The target is the sigma subunit of an amniote AP complex, an adaptor that helps sort membrane cargo. The site spans several helices, a strand and nearby loops, and the binder is a 68-residue minibinder that meets it with two helices.

Target sequence: MIHFILLFSRQGKLRLQKWYTTLSDKERKKITREIVQIILSRGQRTSSFVDWKELKLVYKRYASLYFCCAVENQDNELLTLEIVHRYVEMLDKYFGNVCELDIIFNFEKAYFILDEFIIGGEIQETSKKSAVKAIEDSDMLQETMEEYMNKPTF

Starting binder: SAEREALFNQLLDLMNDFGVVYNRDMKEIRRLKAEDPNSEEYKRAKRSFRRKFRSYRRRSQAIKARLQ

Computed backbone of the complex, before any changes:
């Protein structure tokens, strides 16, 4: 199970956050600060995997952004890294060479794209083309939002 | 310019606020759907979040237009 996903800049500024476990705002802020500090302190040539408490952190840098996914120790960290790659690929298809400013200017769409892959901390089978098509039409975004709200809860 | 910097900071604040609201509201909506997808509580939660989502989208688009 995925516990959380953090997207942050090289300067440690949080750009997107998803939390799949129940935590207070204080706990979320504390975790965010810890994770950002750990990952930014590591060199570019280090592993994409870090043990943190009872979790595994799976992270990757894409241009000016760091993507971090925290999973349980029994989870497949290589599969998790593949999901991070697929999410970035979908952002690239939607925005055309995604950068930090694309996330800042389109944060609501970035959250919507992520939820096409992951609901309740569980990976969903979703084609990149289907998600991109749903987002490219602003009228379909409203219809897709209603459809999204009807998805199963995990 | 000072105006453009203020607009960009407003957009960042909106983005951060949306992230908190999205995580909270979507978790509650999913919980209510799992309990009873026909409940009035679930339907109200969906309508409430849809209004918030449209407001965030409109506000962010207005700021982006002024930054252009």
């Amino acid at each position: 199970m995925i516990h959380f996903i953090l997207l942050f800049s090289r300067q440690g500024k949080l750009r997107l956050q998803k939390w799949y476990t129940t935590l207070s705002d204080k706990e979320r802020k504390k975790i965010t600060r810890e994770i950002v500090q750990i990952i930014l302190s590591r060199g570019q040539r280090t592993s994409s995997f870090v043990d943190w408490k009872e979790l595994k952190l799976v992270y990757k840098r894409y241009a000016s952004l760091y993507f971090c996914c925290a999973v349980e120790n029994q989870d497949n960290e290589l599969l998790t890294l593949e999901i991070v790659h697929r999410y970035v690929e979908m952002l690239d298809k939607y925005f055309g060479n995604v950068c930090e400013l694309d996330i800042i200017f389109n944060f609501e769409k970035a959250y919507f794209i992520l939820d096409e892959f992951i609901i309740g901390g569980e990976i969903q089978e979703t084609s990149k083309k289907s998600a991109v098509k749903a987002i490219e039409d602003s009228d379909m975004l409203q219809e897709t939002m209603e459809e999204y709200m009807n998805k199963p809860t995990f | 310019s000072a105006e453009r910097e203020a607009l960009f900071n407003q957009l960042l604040d909106l983005m951060n606020d949306f992230g908190v609201v999205y995580n909270r509201d979507m978790k509650e909506i999913r919980r209510l759907k799992a309990e009873d997808p026909n409940s009035e509580e679930y339907k109200r939660a969906k309508r409430s979040f849809r209004r918030k989502f449209r407001s965030y989208r409109r506000r962010s688009q207005a700021i982006k237009a002024r930054l252009q």

Every structure and binding change here comes from a computational model judging predicted interfaces, with nothing measured. Each step mutates the template, meaning the best binder so far.

Problem: Binder Leu14 rests against target Phe107. What happens on changing leucine 14 to glutamate?

Solution: Predicted affinity decreases sharply, and the model finds no reliable pose. A charge probably sits poorly against that aromatic ring.

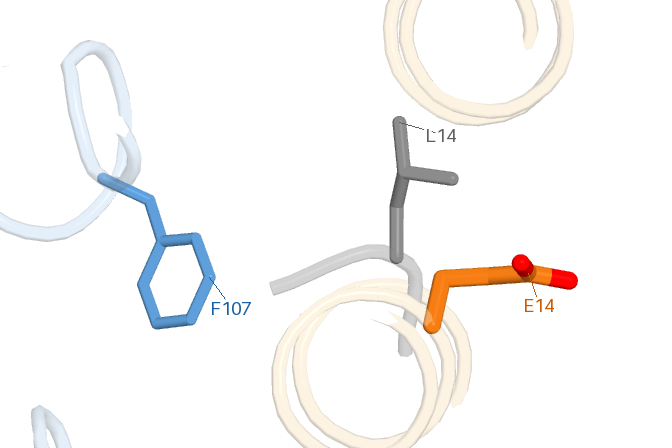
Leucine 14 to glutamate beside target Phe107, with the old side chain gray, the new one orange and the target blue. Throughout, dashed lines are the polar contacts of just the one model drawn; the description keeps to bonds found in a majority of the models.

Problem: Binder Gly19 only grazes target Tyr111. How does glycine 19 to methionine fare?

Solution: There is a large decrease in predicted affinity, with no dependable placement. The helix may lie too close to the target here for a long side chain.

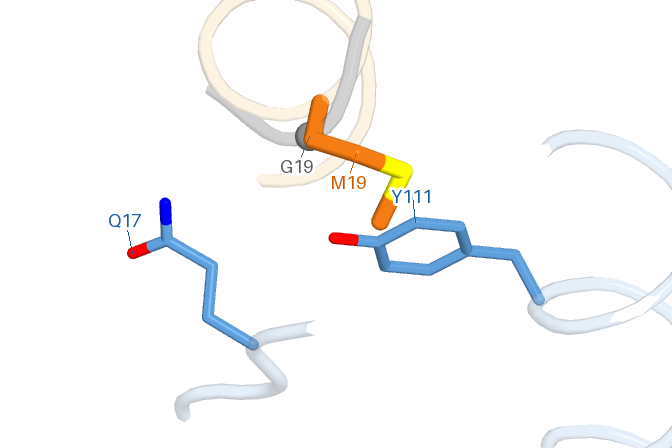
Glycine 19 to methionine, overlaid on the template pose near target Gln17 and Tyr111.

Problem: Binder Phe18 touches target Phe107, Glu108 and Tyr111, Arg31 has no steady partner, and Leu67 meets target Phe105. What about phenylalanine 18 to isoleucine, arginine 31 to lysine and leucine 67 to phenylalanine?

Solution: Predicted affinity decreases steeply, leaving the pose uncertain. Losing the ring at 18 could matter, but the three effects cannot be separated.

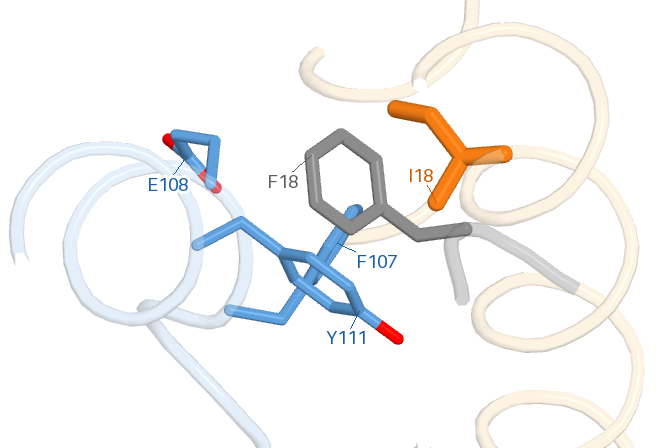
Phenylalanine 18 to isoleucine among target Phe107, Glu108 and Tyr111.

Problem: Binder Tyr22 lies against target Lys18, Tyr111 and Asp115, hydrogen bonding to the last. What does tyrosine 22 to phenylalanine do?

Solution: It greatly decreases predicted affinity, and no convincing pose emerges. Only the hydroxyl is removed, which suggests that its hydrogen bond matters.

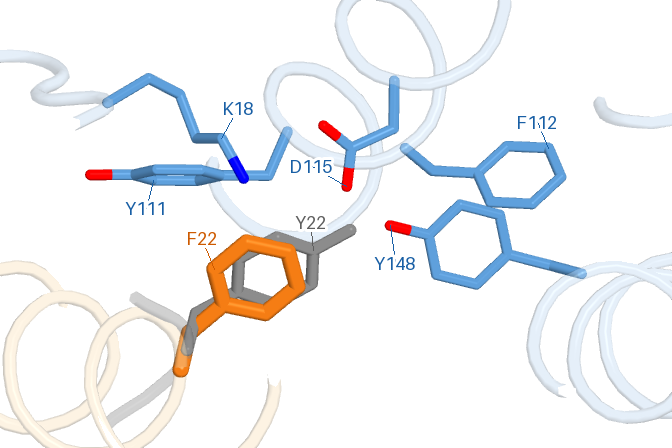
Tyrosine 22 to phenylalanine, overlaid on the template pose near target Lys18, Tyr111 and Asp115.

Problem: Binder Met15 touches target Arg15, Ile104 and Phe107; Asn23 hydrogen bonds to the target backbone at Gln17 and Trp19; Phe49 meets target Met145 and Met149. What follows from methionine 15 to leucine, asparagine 23 to glutamine and phenylalanine 49 to methionine?

Solution: Predicted affinity decreases heavily, with no trustworthy pose. Glutamine may be too long for those backbone bonds, though any of the three could be responsible.

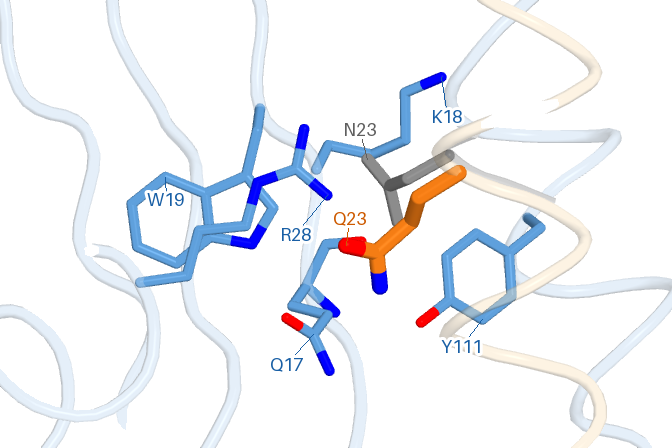
Asparagine 23 to glutamine, overlaid on the template pose by target Gln17, Lys18 and Trp19.

Problem: Binder Lys64 leans on target Phe105 and hydrogen bonds to its backbone. How does lysine 64 to arginine compare?

Solution: Predicted affinity decreases. Arginine keeps both interactions and adds a salt bridge to target Glu108, so the contacts do not explain the loss.

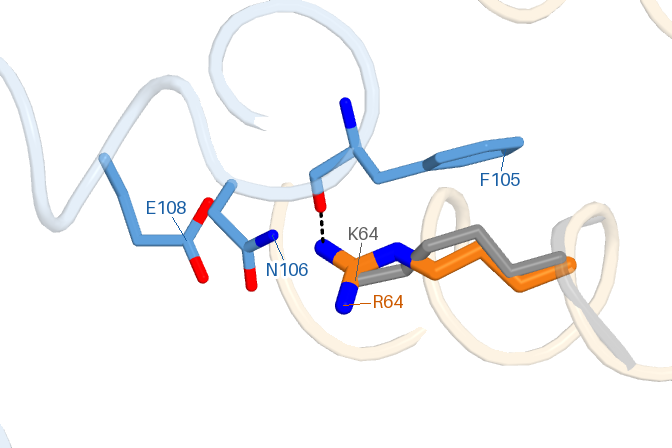
Lysine 64 to arginine near target Phe105, Asn106 and Glu108.

Problem: Besides bonding to the target's strand backbone, binder Asn23 touches target Lys18. What comes of asparagine 23 to histidine?

Solution: A large decrease in predicted affinity follows, and placement becomes unreliable. The ring probably cannot reproduce the small amide's hydrogen bond geometry.

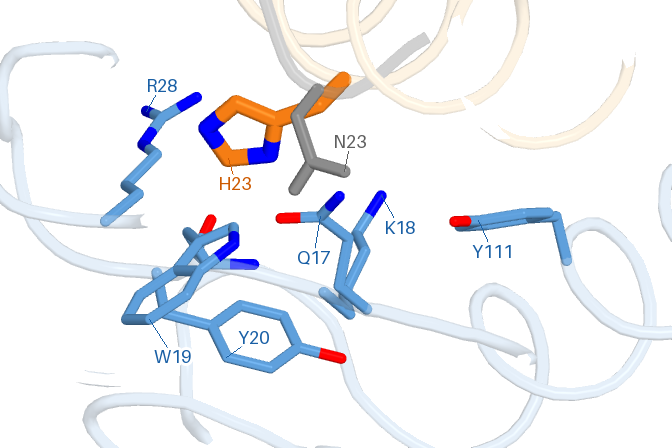
Asparagine 23 to histidine beside target Gln17, Lys18 and Trp19.

Problem: Binder Phe8 covers target Leu101, Ile104 and Phe105, Gly19 brushes target Tyr111, and Lys46 touches target Met149. What about phenylalanine 8 to lysine, glycine 19 to asparagine and lysine 46 to arginine?

Solution: Predicted affinity decreases greatly, without a settled pose. Charge on a hydrophobic patch and crowding at 19 are both plausible causes.

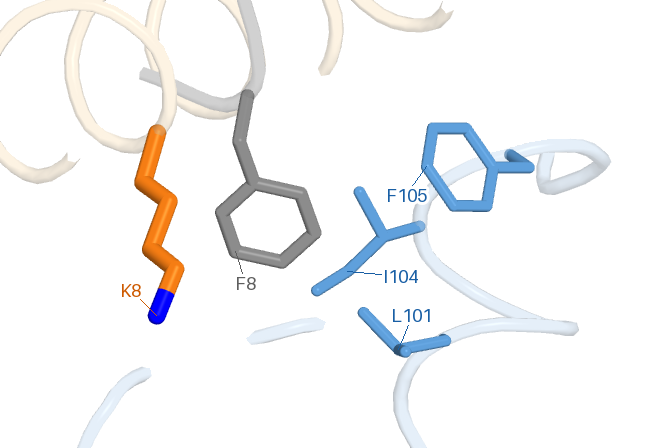
Phenylalanine 8 to lysine against target Leu101, Ile104 and Phe105.

Problem: The template is still the starting binder, with Tyr22 contacting target Lys18, Tyr111 and Asp115. What does tyrosine 22 to asparagine bring?

Solution: Predicted affinity increases greatly, and this variant becomes the template. Asn22 hydrogen bonds to both target Lys18 and Asp115 while touching Tyr111. The pose shifts: binder Met26 reaches target Asp115, binder Tyr56 reaches target Phe107, and binder Phe53 leaves target Met145. An amide both donates and accepts hydrogen bonds, which likely suits the oppositely charged pair, though the shift may also contribute.

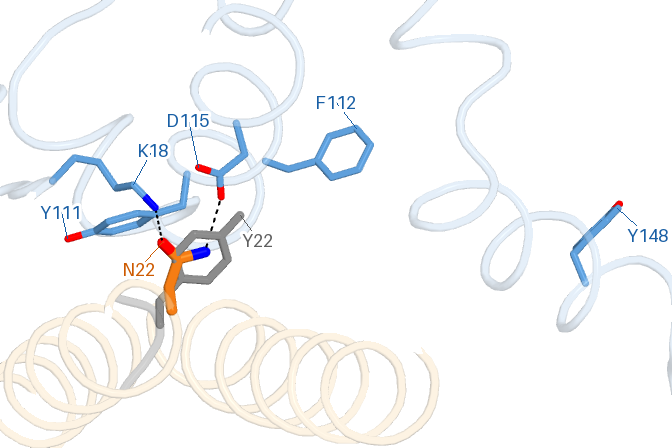
Tyrosine 22 to asparagine among target Lys18, Tyr111 and Asp115.

Problem: Binder Leu14 touches target Phe107, Arg57 meets target Glu108 near the like-charged Lys109, and Lys64 contacts target Phe105 and Asn106. How do leucine 14 to glutamate, arginine 57 to isoleucine and lysine 64 to threonine fare?

Solution: They sharply decrease predicted affinity and leave the pose unresolved. Glu14 was damaging alone and may be enough to explain this.

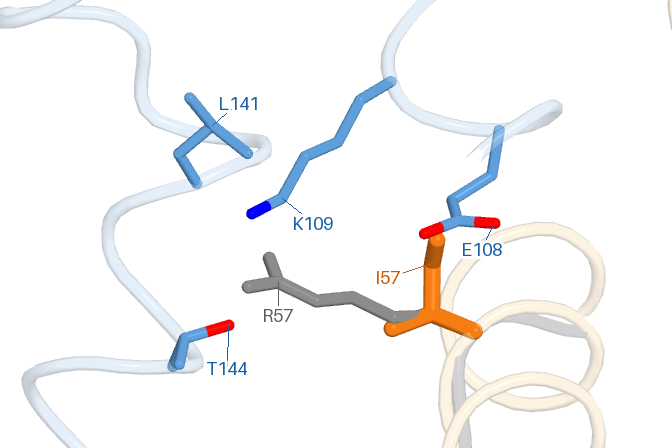
Arginine 57 to isoleucine, overlaid on the template pose near target Glu108 and Lys109.

Problem: Binder Asn22 bridges target Lys18 and Asp115. What happens with asparagine 22 to histidine?

Solution: Predicted affinity decreases steeply, with no credible placement. Histidine can hydrogen bond too, so the position of the polar atoms probably counts.

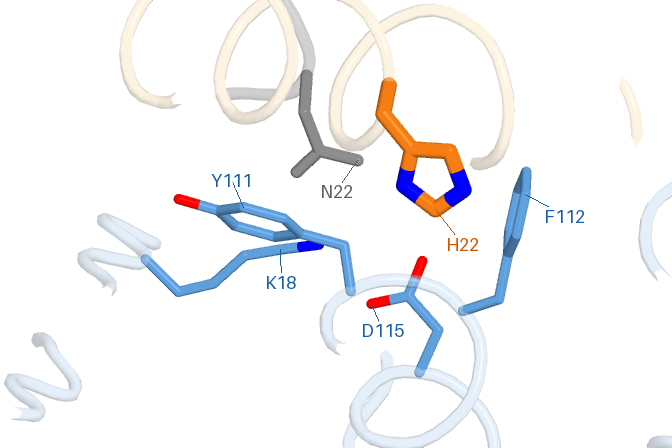
Asparagine 22 to histidine near target Lys18, Tyr111 and Asp115.

Problem: Binder Phe18 sits on target Phe107, Glu108 and Tyr111, Phe53 on target Glu108, Phe112 and Met140, and Arg57 on target Glu108. What about phenylalanine 18 to histidine, phenylalanine 53 to tyrosine and arginine 57 to alanine?

Solution: The result is a large decrease in predicted affinity and an uncertain pose. More polar rings may be costly to bury, but no mutation is isolated.

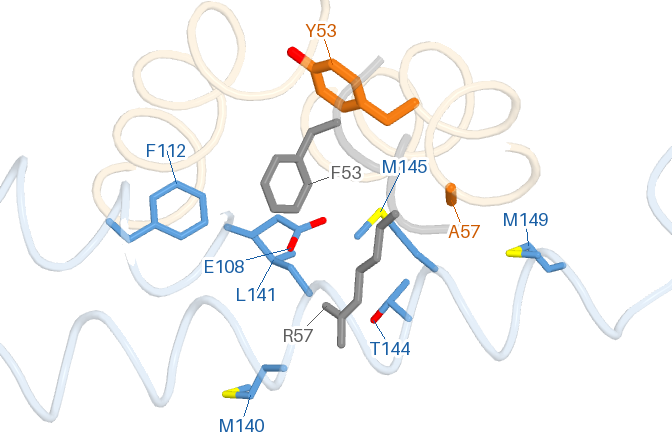
Arginine 57 to alanine and phenylalanine 53 to tyrosine near target Glu108, Phe112 and Met140.

Problem: Binder Asn22 bonds to target Lys18 and Asp115, Met26 touches that same aspartate, and Lys27 hydrogen bonds to target Thr22. What follows from asparagine 22 to tyrosine, methionine 26 to lysine and lysine 27 to leucine?

Solution: Predicted affinity increases, and all three mutations enter the template. Tyr22 resumes its earlier contacts, Lys26 forms a salt bridge with target Asp115, and Leu27 settles on target Tyr20. Binder Asn23, Arg30 and Phe53 gain contacts with target Trp19, the Tyr20 backbone and Leu141 respectively, while binder Tyr56 leaves target Phe107.

With tyrosine restored, only Lys26 and Leu27 differ from the start, so together they account for the gain over it. Charge pairing and added hydrophobic contact are the likely reasons, in unknown shares.

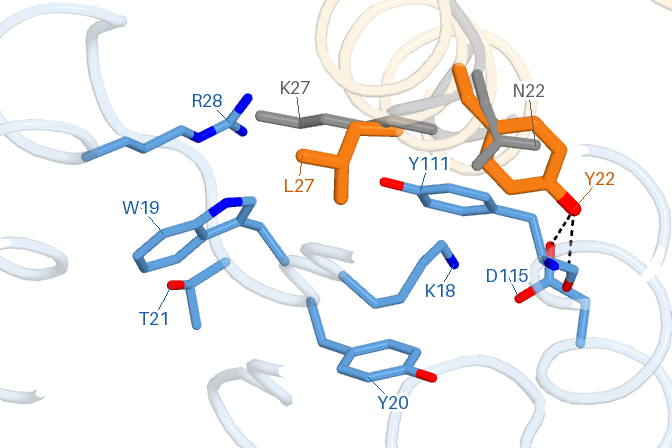
Asparagine 22 to tyrosine and lysine 27 to leucine near target Lys18, Tyr20, Tyr111 and Asp115.

Problem: Binder Phe8 touches target Leu101 and Ile104, Tyr22 bonds to target Asp115, and Lys64 bonds to target Asn106 and the Phe105 backbone. What do phenylalanine 8 to lysine, tyrosine 22 to phenylalanine and lysine 64 to leucine do?

Solution: Predicted affinity decreases heavily, and the binder cannot be placed reliably. Losing the hydroxyl at 22 hurt before, and the other mutations may compound it.

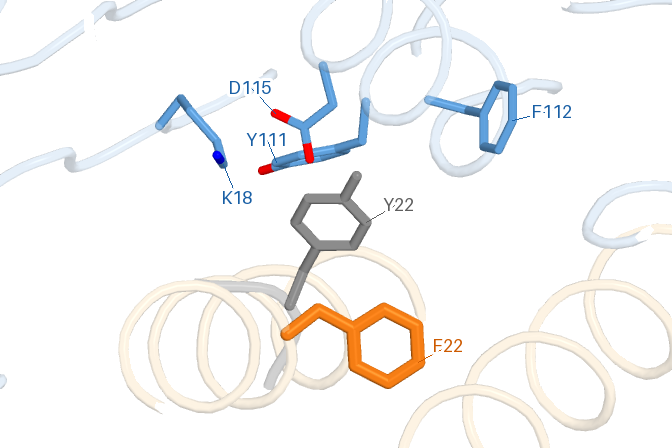
Tyrosine 22 to phenylalanine, overlaid on the template pose beside target Lys18, Tyr111 and Asp115.

Problem: Binder Arg51 has no steady partner; Phe53 contacts target Glu108, Phe112, Met140 and Leu141; Arg54 touches target Thr144 and bonds to the Asp139 backbone. What about arginine 51 to lysine, phenylalanine 53 to lysine and arginine 54 to lysine?

Solution: This set decreases predicted affinity. Lys53 keeps only target Phe112, and the other new lysines make no lasting contact. Binder Phe49 and Arg50 lose target Met140, and binder Leu67 loses target Phe105, suggesting a looser second helix.

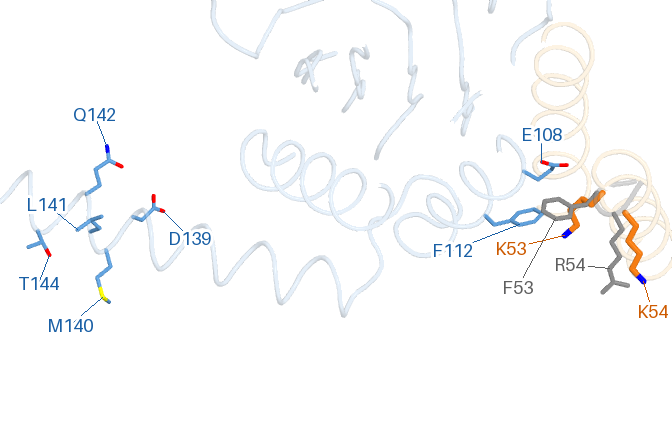
Arginine 54 to lysine and phenylalanine 53 to lysine near target Phe112, Asp139 and Met140.

Problem: Binder Phe18 meets target Phe107, Glu108 and Tyr111, while Asn23 and Arg30 bond to the target backbone between Gln17 and Tyr20. How do phenylalanine 18 to tyrosine, asparagine 23 to tryptophan and arginine 30 to lysine fare?

Solution: Predicted affinity decreases sharply, with no clear pose. Bulk at 23 is a reasonable suspect, given the histidine result there, but is not tested alone here.

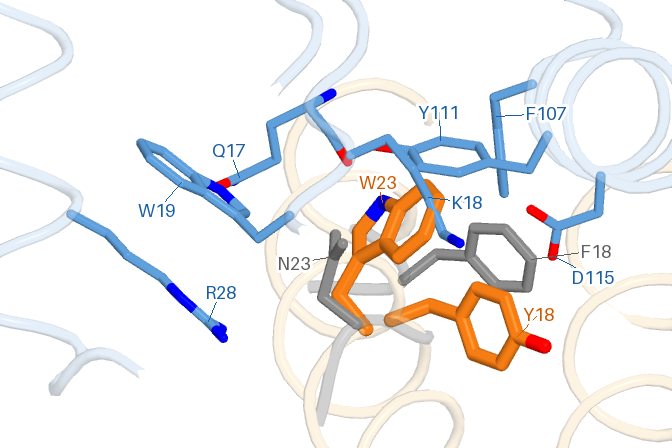
Asparagine 23 to tryptophan and phenylalanine 18 to tyrosine, overlaid on the template pose near target Trp19, Phe107 and Tyr111.

Problem: Binder Tyr22 bonds to target Asp115, Arg47 lacks a steady contact, and Phe53 lies against target Glu108, Phe112, Met140 and Leu141. What comes of tyrosine 22 to leucine, arginine 47 to glutamate and phenylalanine 53 to tryptophan?

Solution: Predicted affinity decreases greatly, and the binder adopts a different pose. Leu22 and Glu47 have no stable partners, while Trp53 touches target Glu108, Phe112 and Gln142. The lost hydrogen bond at 22 probably contributes.

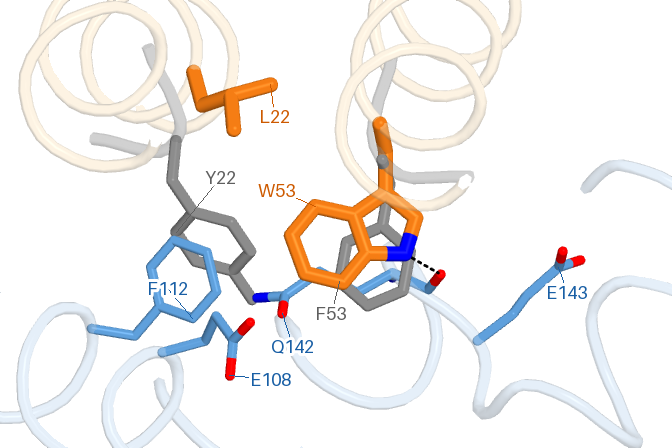
Phenylalanine 53 to tryptophan and tyrosine 22 to leucine, with the template overlaid on the new pose near target Glu108, Phe112 and Gln142.

The best design overall comes from step 13. It carries methionine 26 to lysine and lysine 27 to leucine, and its predicted affinity is far above that of the start.

Final binder: SAEREALFNQLLDLMNDFGVVYNRDKLEIRRLKAEDPNSEEYKRAKRSFRRKFRSYRRRSQAIKARLQ

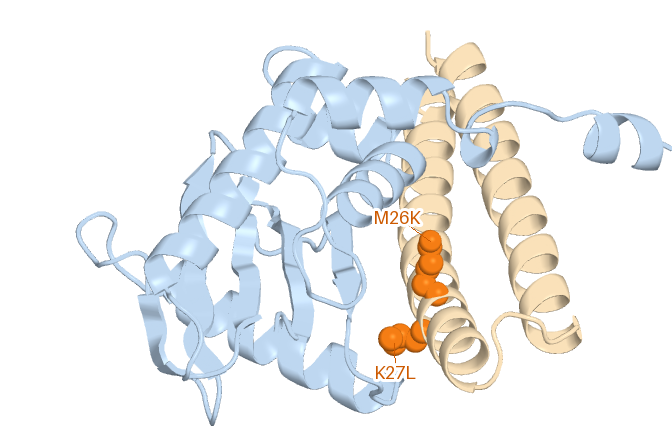
The final complex, with the target pale blue, the binder pale orange and the changed side chains, Lys26 and Leu27, as orange spheres.

The predictions favor a first helix with hydrophobic Phe8, Leu11, Leu12, Leu14, Met15 and Phe18 over the target surface from Leu101 to Tyr111, followed by a tiny Gly19. Binder position 22 does best with tyrosine or asparagine bonding to target Asp115, and position 23 with asparagine against the strand backbone. Binder Lys26 and Leu27 are favored as a pair, facing target Asp115 and Tyr20. On the second helix, the preferred arrangement keeps Phe53 and Arg54 near target residues 139 to 144, and Lys64 on target Phe105.

In the binder, the predictions argue against negative charge at 14, bulk at 19, phenylalanine or histidine at 22, histidine at 23 and arginine at 64. Replacing the phenylalanines at 8, 18 and 53 also looks risky, although that evidence comes only from combined mutations.